Antibody recognition of an MTH1187 family thiamine-binding protein

The surface covered by the antibody was largely helical, with adjoining loops and strands, and mixed acidic and basic side chains with a few hydrophobic ones. It belonged to an MTH1187 family thiamine-binding protein, or possibly one domain of it, from a candidate division Zixibacteria bacterium.

Target sequence: MLIEFSTYPIGESSSLSKAVSEVIDIIDRSGLSYKTHAMGTVVEGEWDELMQLIRTCHFHLRDKFDRVATRIVIDDRRDAVNRLEGKLDTIEKRLGRQIRK

Starting antibody variable domains: VH: EVQLVQSGPELKKPGASVKVSCKASGYTSTSSLNNWVRQAPGQGLEWMGWINIGRGEPTYADDFKGRFVFSLDTSVSTAYLQISSLKAEDTAVYYCERNFFLSNWGQGTLVTVSS VL: DIQVTQSPSSLSASVGDRVTITCITSTDNPYLLNWYQQKPGKVPKLLISGADFLQPGVPSRFSGSGSGTDFTLTISSLQPEDVATYYCLQVTKSPSTFGQGTKVEIK

Folding the sequences together gives this model.
Amino acid sequence: MLIEFSTYPIGESSSLSKAVSEVIDIIDRSGLSYKTHAMGTVVEGEWDELMQLIRTCHFHLRDKFDRVATRIVIDDRRDAVNRLEGKLDTIEKRLGRQIRK
Amino acid sequence: EVQLVQSGPELKKPGASVKVSCKASGYTSTSSLNNWVRQAPGQGLEWMGWINIGRGEPTYADDFKGRFVFSLDTSVSTAYLQISSLKAEDTAVYYCERNFFLSNWGQGTLVTVSS
Amino acid sequence: DIQVTQSPSSLSASVGDRVTITCITSTDNPYLLNWYQQKPGKVPKLLISGADFLQPGVPSRFSGSGSGTDFTLTISSLQPEDVATYYCLQVTKSPSTFGQGTKVEIK
């Protein structure tokens, strides 16, 4: 299962970069395979571990901030594995070359 | 249901090597990681390190840098712990564990090192 | 490396007593500490993740709290089946570190 999510405080300007870096640190420490980009983080895992990761990130900020926004996109495909890297590998095989990642 | 099944007990002499396996069933995610935890007889738990399945990179606690090697064979959903140059103090139960959030433990593998 | 000091090392209490176990970390650790239970002859079991998140199927008499350096596992009413050794694990910084364990017995 592949998710993309972001979580951040609303109405906080001076603490935003610190809050986002703490969330990324939690994701890194989860040991789940992930890639971070400008709009959020893509993580691969099973349903229950991903939901617990999101919960941990959200409530970590909620303990510090009055208002937290969390956005989640779920891409769930039966029998898919290694989707974080495998999707690009399939495209490269069809193209016969490497692409920019 | 997720299960972690470890290889059976090992009796070894000092200086030998051992390879403990931890086979995952009930999931095949490449994002799961394996923690390795040691428990010497009558002692507490020691975190040995982890290997990220997706990145293939092991991390070791300081006391386990050197003779201890984590590896993966993703084709059979199996993690391995190899211990070389076995010492008597390596006598312990070795556990594999799923990640820190969804904790499933293997049943443990007793490695006994004696002359 | 983060040092973790778990106290007490052992305790003996009566059924129904409130039991408190403490882990103190050497560095401010606001978000990633786990609690494990190991019953005699059994494999360890995760009770609480992220300082306060009770795992599914864990009885509600167990709770976790704390932030910064001080973390607490509480059993509100000790039961006979709670005889075990309890461990905390700090996860925030690599390498992760277990506390030395707290052995809980019924007197």

All structures and changes in binding were computed, and none was confirmed by measurement. Numbering is sequential along each chain, and residues without a heavy-chain or light-chain label belong to the target. Each variant was compared with the reference, the best design so far, which was initially the starting antibody.

1. The heavy-chain Gly54Leu variant was built from the reference and was predicted to bind about equally well. In CDR-H2, the glycine backbone had hydrogen bonded to target Ser33, whereas leucine lay against that residue. Light-chain Gln55 also gained a hydrogen bond to Gln52. The gains and the loss may have balanced, and the reference stood.

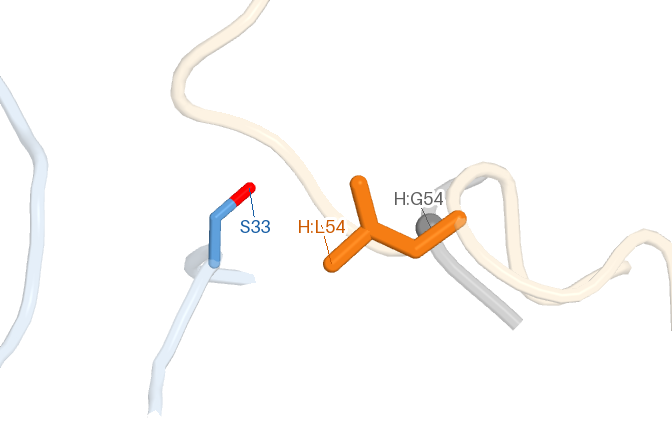
Heavy-chain Gly54Leu beside target Ser33, with the old binder laid onto the new pose, the old side chain gray, the new one orange and target residues blue. Only one of the repeated predictions is pictured each time, with dashes for its possible hydrogen bonds; the text goes by what most predictions agree on, which may be fewer bonds.

2. The model estimated that heavy-chain Leu102Ile improved binding. In CDR-H3, leucine had rested on Glu49, and isoleucine reached Asp48 as well. Branching closer to the backbone may have fitted it better to the nonpolar stems of these acidic side chains. Light-chain Gln55 gained a hydrogen bond to Gln52, while light-chain Thr92 lost its backbone bond to Arg29. This variant became the reference.

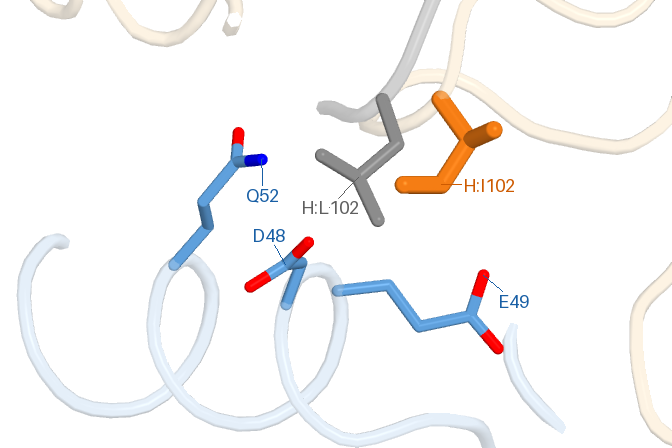
Heavy-chain Leu102Ile with target Asp48, Glu49 and Gln52.

3. For heavy-chain Arg55His and Ile102Tyr with light-chain Pro56Trp, predicted affinity fell sharply. No reliable bound arrangement emerged. Heavy-chain Arg55, in CDR-H2, had formed a salt bridge with Asp28 and a hydrogen bond with Tyr34, which the shorter, mostly neutral histidine would struggle to reproduce. Tyrosine added bulk beside Asp48 and Glu49, while the replaced proline had no lasting contact. The three effects could not be separated.

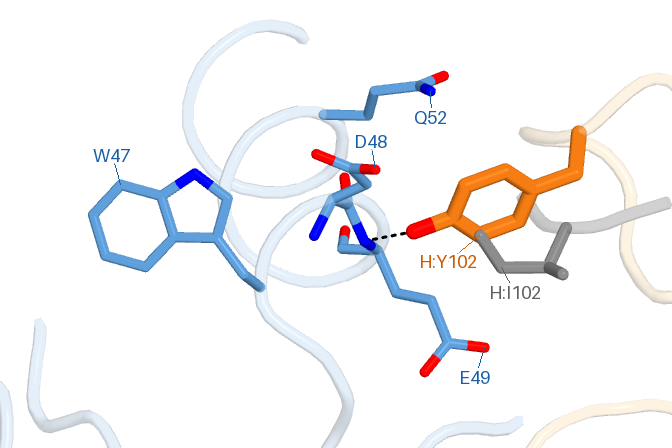
Heavy-chain Ile102Tyr with target Trp47, Asp48, Glu49 and Gln52.

4. Light-chain Ser49Trp, Asp52Met and Phe53Glu together gave a variant predicted to be a much weaker binder. The framework serine had hydrogen bonded to Gln52, whereas tryptophan lay on Thr56. In CDR-L2, methionine gave up the aspartate's salt bridge to target Arg55, and glutamate formed a new one but lost the phenylalanine's contact with Gln52. Heavy-chain Phe101 also lost its bond to Gln52, and other hydrogen bonds were rearranged. The new ion pair apparently could not offset this disruption.

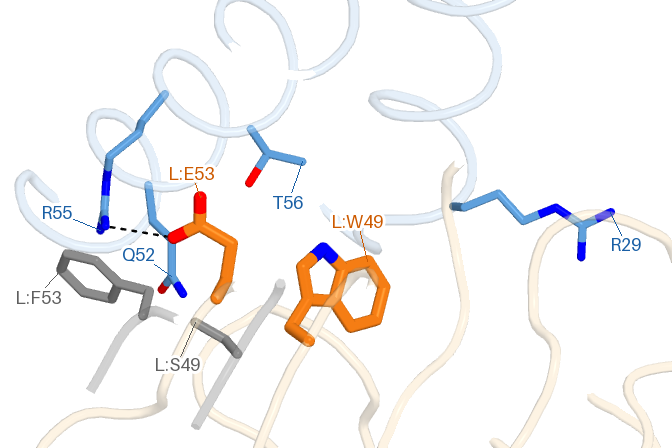
Light-chain Phe53Glu and Ser49Trp with target Arg29, Gln52, Arg55 and Thr56.

5. The model estimated that heavy-chain Asn52Val and Phe101Arg with light-chain Pro30Gln greatly diminished binding. The complex could not be placed with confidence. The asparagine and proline had made little or no contact, but the CDR-H3 phenylalanine had nestled among Ser30, Glu49, Gln52 and Leu53. Putting a flexible, charged side chain in place of this ring was a plausible cause, though it was not isolated.

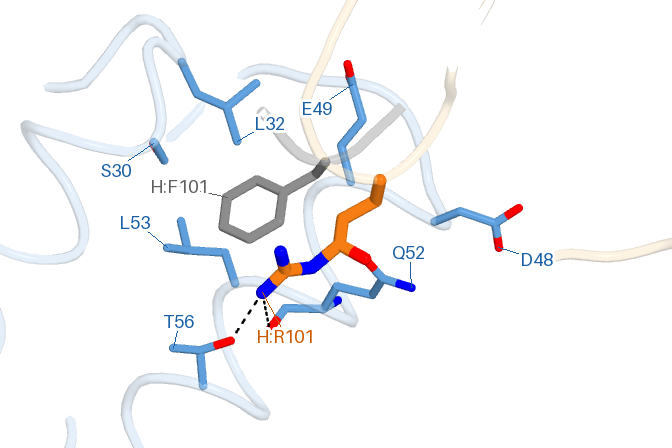
Heavy-chain Phe101Arg with target residues including Ser30, Glu49, Gln52 and Leu53.

6. With light-chain Ser96Asp alone, predicted affinity dropped steeply. The CDR-L3 serine had hydrogen bonded to Arg29, and the variant yielded no dependable pose. Aspartate might have been expected to pair with arginine, so the contacts did not explain the result. Opposite charges evidently did not guarantee a favorable fit.

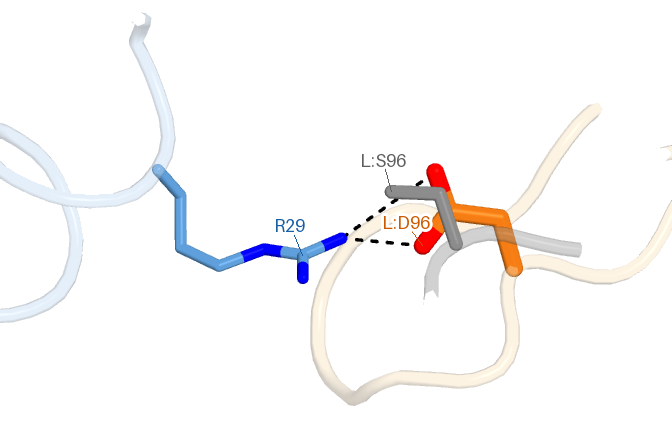
Light-chain Ser96Asp beside target Arg29.

7. A variant carrying light-chain Tyr31Leu and Asp52Thr was predicted to be weaker than the reference. The CDR-L1 tyrosine had spanned Glu22, Ile26 and His60, while leucine met only Phe59. Threonine reduced the salt bridge with target Arg55 to a hydrogen bond. Either the loss of a broad aromatic face or the loss of charge could have been responsible.

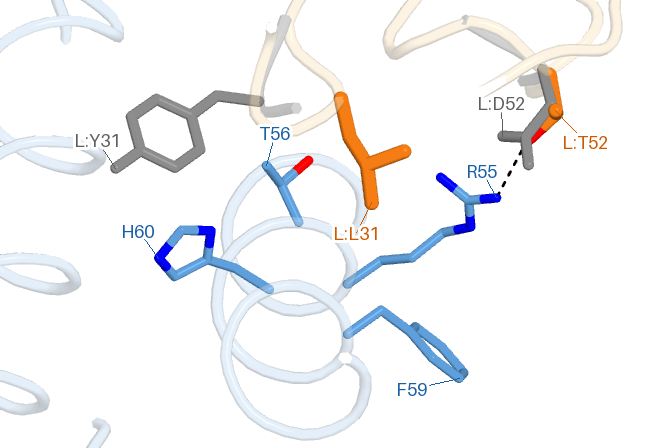
Light-chain Tyr31Leu and Asp52Thr with target Arg55, Thr56, Phe59 and His60, the old binder laid onto the new pose.

8. The model estimated that heavy-chain Ser32Arg with light-chain Ser49Asn and Val91Thr diminished binding. In CDR-H1, arginine turned a hydrogen bond with Glu49 into a salt bridge. Asparagine, however, only grazed Gln52, to which light-chain Ser49 had bonded, and threonine kept the valine's backbone bond to Arg29. The antibody shifted, parting heavy-chain Trp50 from Gly31 and heavy-chain Arg98 from Glu46. These losses seemed to outweigh the new bridge.

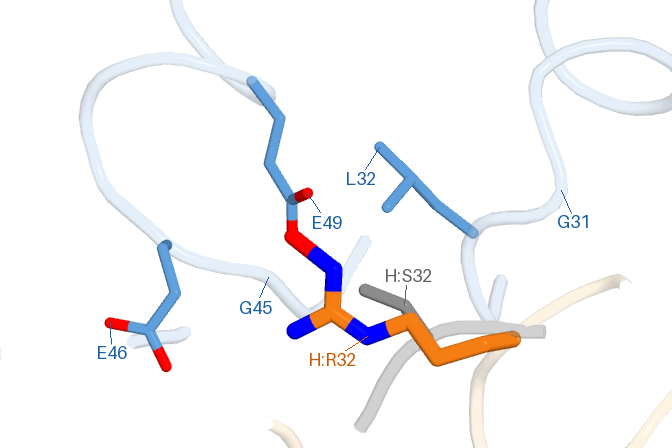
Heavy-chain Ser32Arg with target residues including Gly31, Glu46 and Glu49.

9. For heavy-chain Ser31Asn with Phe100Leu, predicted affinity rose. In CDR-H1, asparagine gave up the serine's contact with Glu44, settling against Ser33 with a hydrogen bond between the two backbones. In CDR-H3, phenylalanine had leaned on Arg29, whereas leucine made a backbone-to-backbone bond with Ser30. The pose moved, adding contacts from heavy-chain Asn99 to Gly31, heavy-chain Phe101 to Thr56 and light-chain Tyr31 to Asp25. Others were lost, including the salt bridge from heavy-chain Arg55 to Asp28. Closer backbone pairing may have helped, and both changes entered the reference.

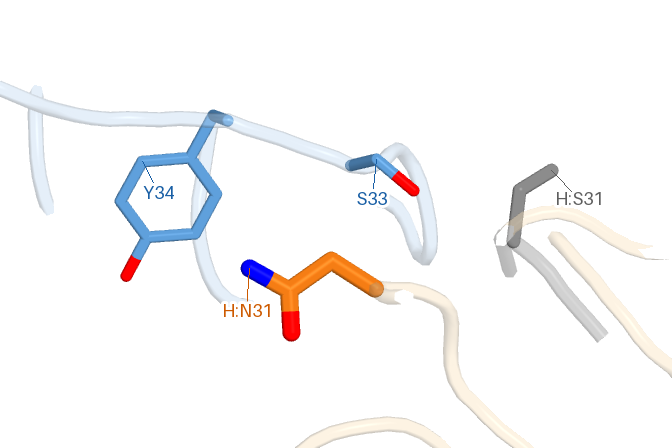
Heavy-chain Ser31Asn with target Ser33 and Tyr34, the old binder laid onto the new pose.

10. The light-chain Tyr31Leu, Asp52Thr and Gln55Glu variant, built from this new reference, was predicted to bind far more weakly. It had no well-defined pose. The tyrosine had covered Asp25, Ile26 and His60 and hydrogen bonded to Asp25, which a leucine side chain cannot do. The aspartate had paired with target Arg55, and the glutamine had bonded to Gln52. The loss exceeded that in variant 7, but both the reference and the third change differed.

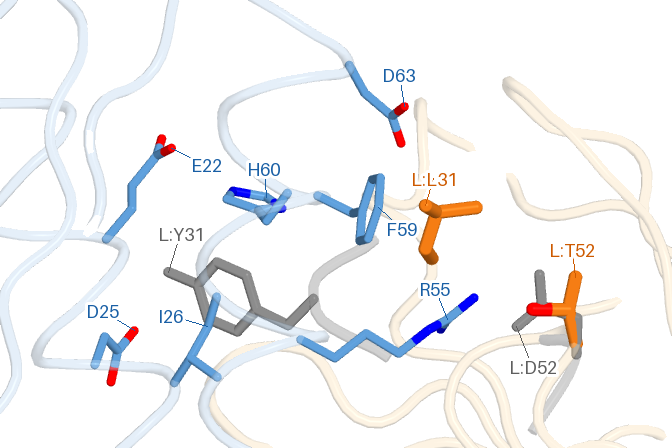
Light-chain Tyr31Leu and Asp52Thr with target residues including Asp25, Ile26, Arg55 and His60, the variant laid onto the earlier design's pose.

11. The model estimated that heavy-chain Ile102Leu with light-chain Gly50Glu and Ser96Tyr severely reduced binding. No convincing complex was obtained. The first change reversed the earlier substitution beside Glu49. The others put large side chains where a CDR-L2 glycine had brushed target Arg55 and a serine had bonded to Arg29. Crowding was possible but was not demonstrated.

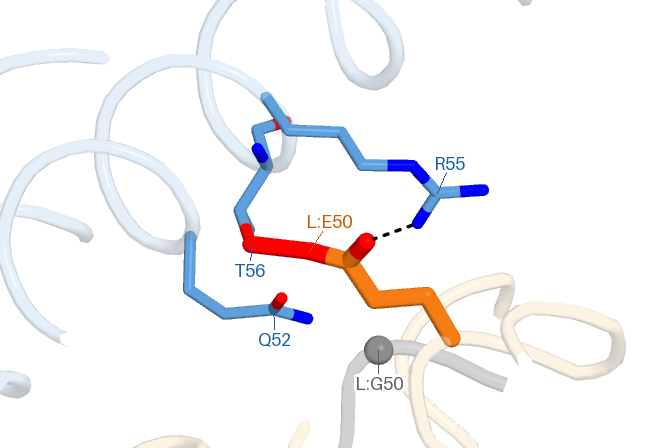
Light-chain Gly50Glu with target Gln52, Arg55 and Thr56.

12. With heavy-chain Leu33Ala and light-chain Asn29Lys and Leu32Val, predicted affinity increased. In CDR-H1, leucine had contacted Arg29 and Gly31 and bonded to the Gly31 backbone, while alanine only skimmed this stretch. In CDR-L1, valine likewise drew back from Thr56, and lysine lay against Asp63, which asparagine had scarcely reached. Heavy-chain Leu100 gained packing on Arg29 and Ser30, although heavy-chain Asn31 and Asn99 lost theirs on Ser33 and Gly31, respectively. The smaller side chains may have let CDR-H3 seat better, and lysine suited its acidic neighbor. All three changes were carried forward.

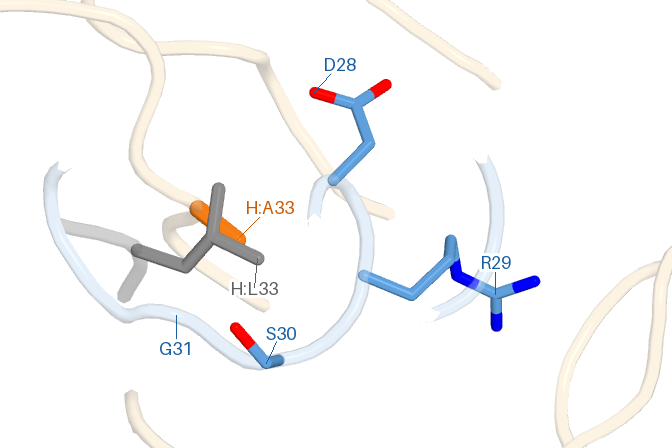
Heavy-chain Leu33Ala with target Asp28, Arg29, Ser30 and Gly31.

13. Heavy-chain Phe101Tyr with light-chain Ser49Asp produced a variant predicted to be far weaker than the reference. Its position on the target was unresolved. Both original residues had hydrogen bonded to Gln52, the phenylalanine through its backbone. The added hydroxyl may have fitted poorly near Leu53, or the new carboxylate may have been unwelcome near an already acidic helix.

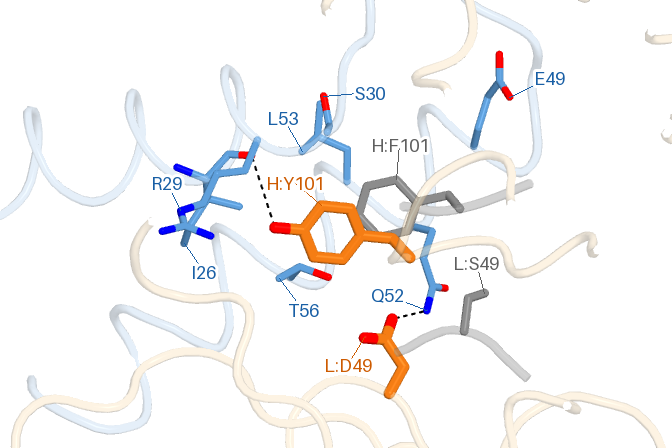
Heavy-chain Phe101Tyr and light-chain Ser49Asp with target residues including Ser30, Glu49, Gln52 and Leu53.

14. The model estimated that heavy-chain Thr30Ala with light-chain Phe53Leu and Ser96Gly weakened binding. Threonine and alanine both made only glancing contacts from CDR-H1. Leucine kept the phenylalanine's contact with Gln52 but not with Asp48, and glycine could not maintain the serine's hydrogen bond to Arg29. Heavy-chain Leu100 also came away from Arg29. Several small losses probably added up.

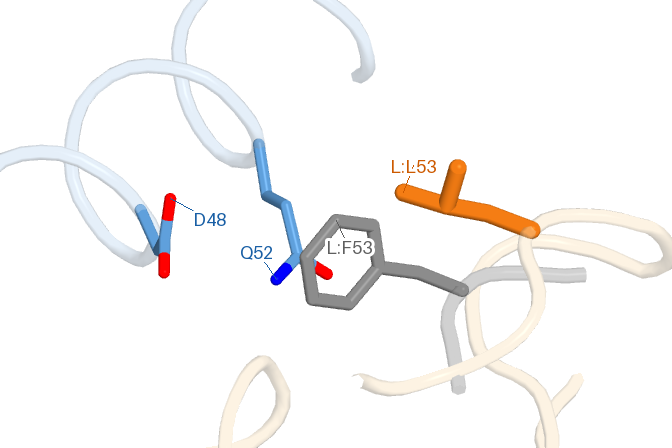
Light-chain Phe53Leu with target Asp48 and Gln52.

15. For heavy-chain Tyr27Phe and Thr30Leu with light-chain Ser96Glu, predicted affinity was about level, and the reference was kept. In CDR-H1, phenylalanine preserved the tyrosine's packing on Asn82 without its hydrogen bond, and leucine stayed as peripheral as threonine. Glutamate made only faint contact with Arg29. Neither lost hydrogen bond therefore seemed essential here. The contacts did not reveal why glutamate was tolerated when aspartate, in an earlier reference, was not.

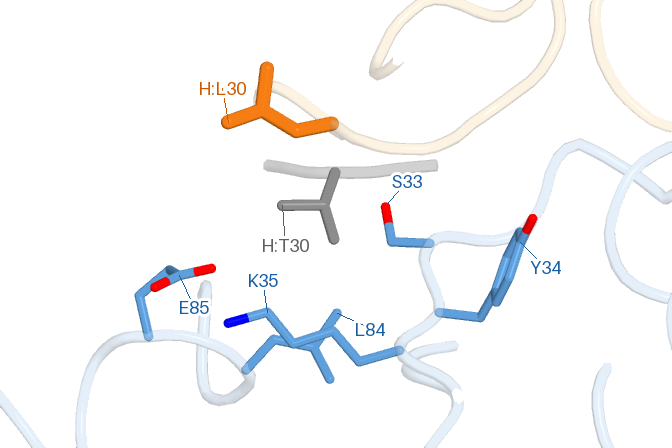
Heavy-chain Thr30Leu with target Ser33, Tyr34, Lys35, Leu84 and Glu85.

16. The variant combining heavy-chain Phe101Pro and light-chain Tyr31Leu was predicted to be a much weaker binder. No trustworthy pose was found. It lacked two aromatic rings, one that had sat among Ser30, Glu49, Gln52 and Leu53 and one that had covered Asp25, Ile26 and His60. Either loss might have been enough.

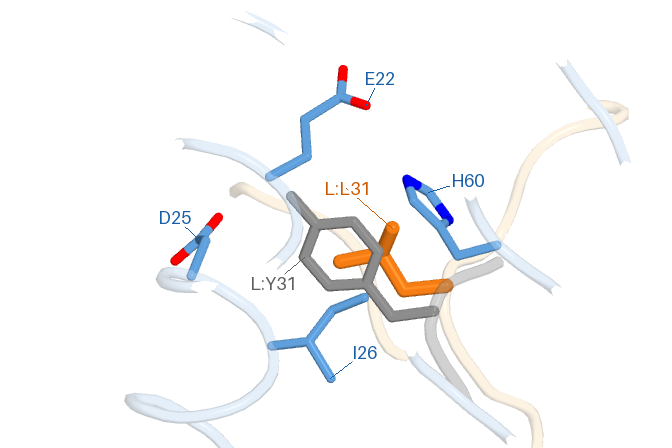
Light-chain Tyr31Leu with target Glu22, Asp25, Ile26 and His60, the variant laid onto the earlier design's pose.

17. The model estimated that heavy-chain Asn31Pro with Phe101Arg sharply diminished binding. The binding mode was again uncertain. Asparagine had rested on Tyr34, and proline may have constrained CDR-H1. Arginine replaced the ring beside Gln52 and Leu53, as in variant 5, and the similar outcome cast suspicion on this shared change.

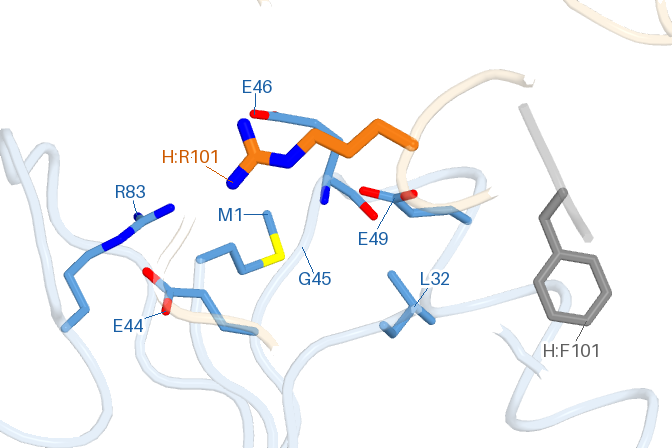
Heavy-chain Phe101Arg with target residues including Leu32, Glu46 and Glu49, the variant laid onto the earlier design's pose.

18. With heavy-chain Phe101Pro alone, predicted affinity fell steeply, and no reliable complex formed in the model. Proline could not supply the ring's broad contact with Ser30, Glu49, Gln52 and Leu53, and its rigidity may have disturbed the backbone bond to Gln52. This change was thus enough to account for variant 16 without light-chain Tyr31Leu.

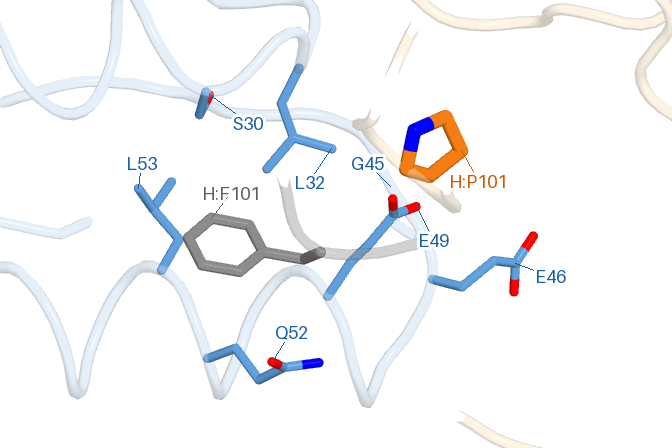
Heavy-chain Phe101Pro with target residues including Ser30, Glu49, Gln52 and Leu53, the variant laid onto the earlier design's pose.

The best design overall was variant 12, which carried heavy-chain Ser31Asn, Leu33Ala, Phe100Leu and Leu102Ile and light-chain Asn29Lys and Leu32Val. It was predicted to bind far better than the starting antibody, although its modelled interface was only moderately certain.

Final sequence: VH: EVQLVQSGPELKKPGASVKVSCKASGYTSTNSANNWVRQAPGQGLEWMGWINIGRGEPTYADDFKGRFVFSLDTSVSTAYLQISSLKAEDTAVYYCERNLFISNWGQGTLVTVSS VL: DIQVTQSPSSLSASVGDRVTITCITSTDKPYVLNWYQQKPGKVPKLLISGADFLQPGVPSRFSGSGSGTDFTLTISSLQPEDVATYYCLQVTKSPSTFGQGTKVEIK

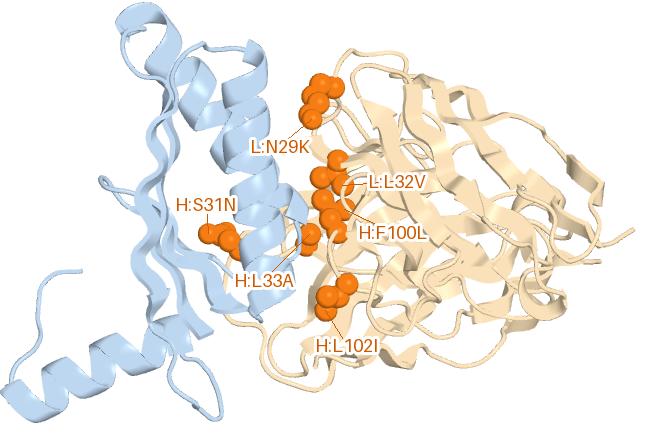
The whole final complex, with the target pale blue, the binder pale orange and side chains that differ from the start as orange spheres.

The predictions favored a hydrophobic CDR-H3 core, with heavy-chain Leu100 on Arg29 and Ser30, heavy-chain Phe101 against Gln52 and Leu53, and heavy-chain Ile102 on Glu49. Around it, they favored aromatic rings at light-chain 31, over Asp25, Ile26 and His60, and at light-chain 53, over Asp48 and Gln52. The preferred design had a small hydrogen-bonding serine at light-chain 49, an acid at light-chain 52 for target Arg55, and basic side chains at heavy-chain 55 and light-chain 29 for Asp28 and Asp63. It also had asparagine at heavy-chain 31 and compact residues at heavy-chain 33 and light-chain 32. Most of these preferences came from grouped changes and remained tentative.

The clearest changes to avoid were proline at heavy-chain 101 and aspartate at light-chain 96, each predicted to be damaging alone. Every variant that replaced heavy-chain Phe101 or light-chain Tyr31, Ser49 or Asp52 ranked lower, whereas heavy-chain 27, 30 and 54 showed some tolerance. Overall, the predictions favored close fit and preserved aromatic packing over new salt bridges gained at the expense of existing contacts.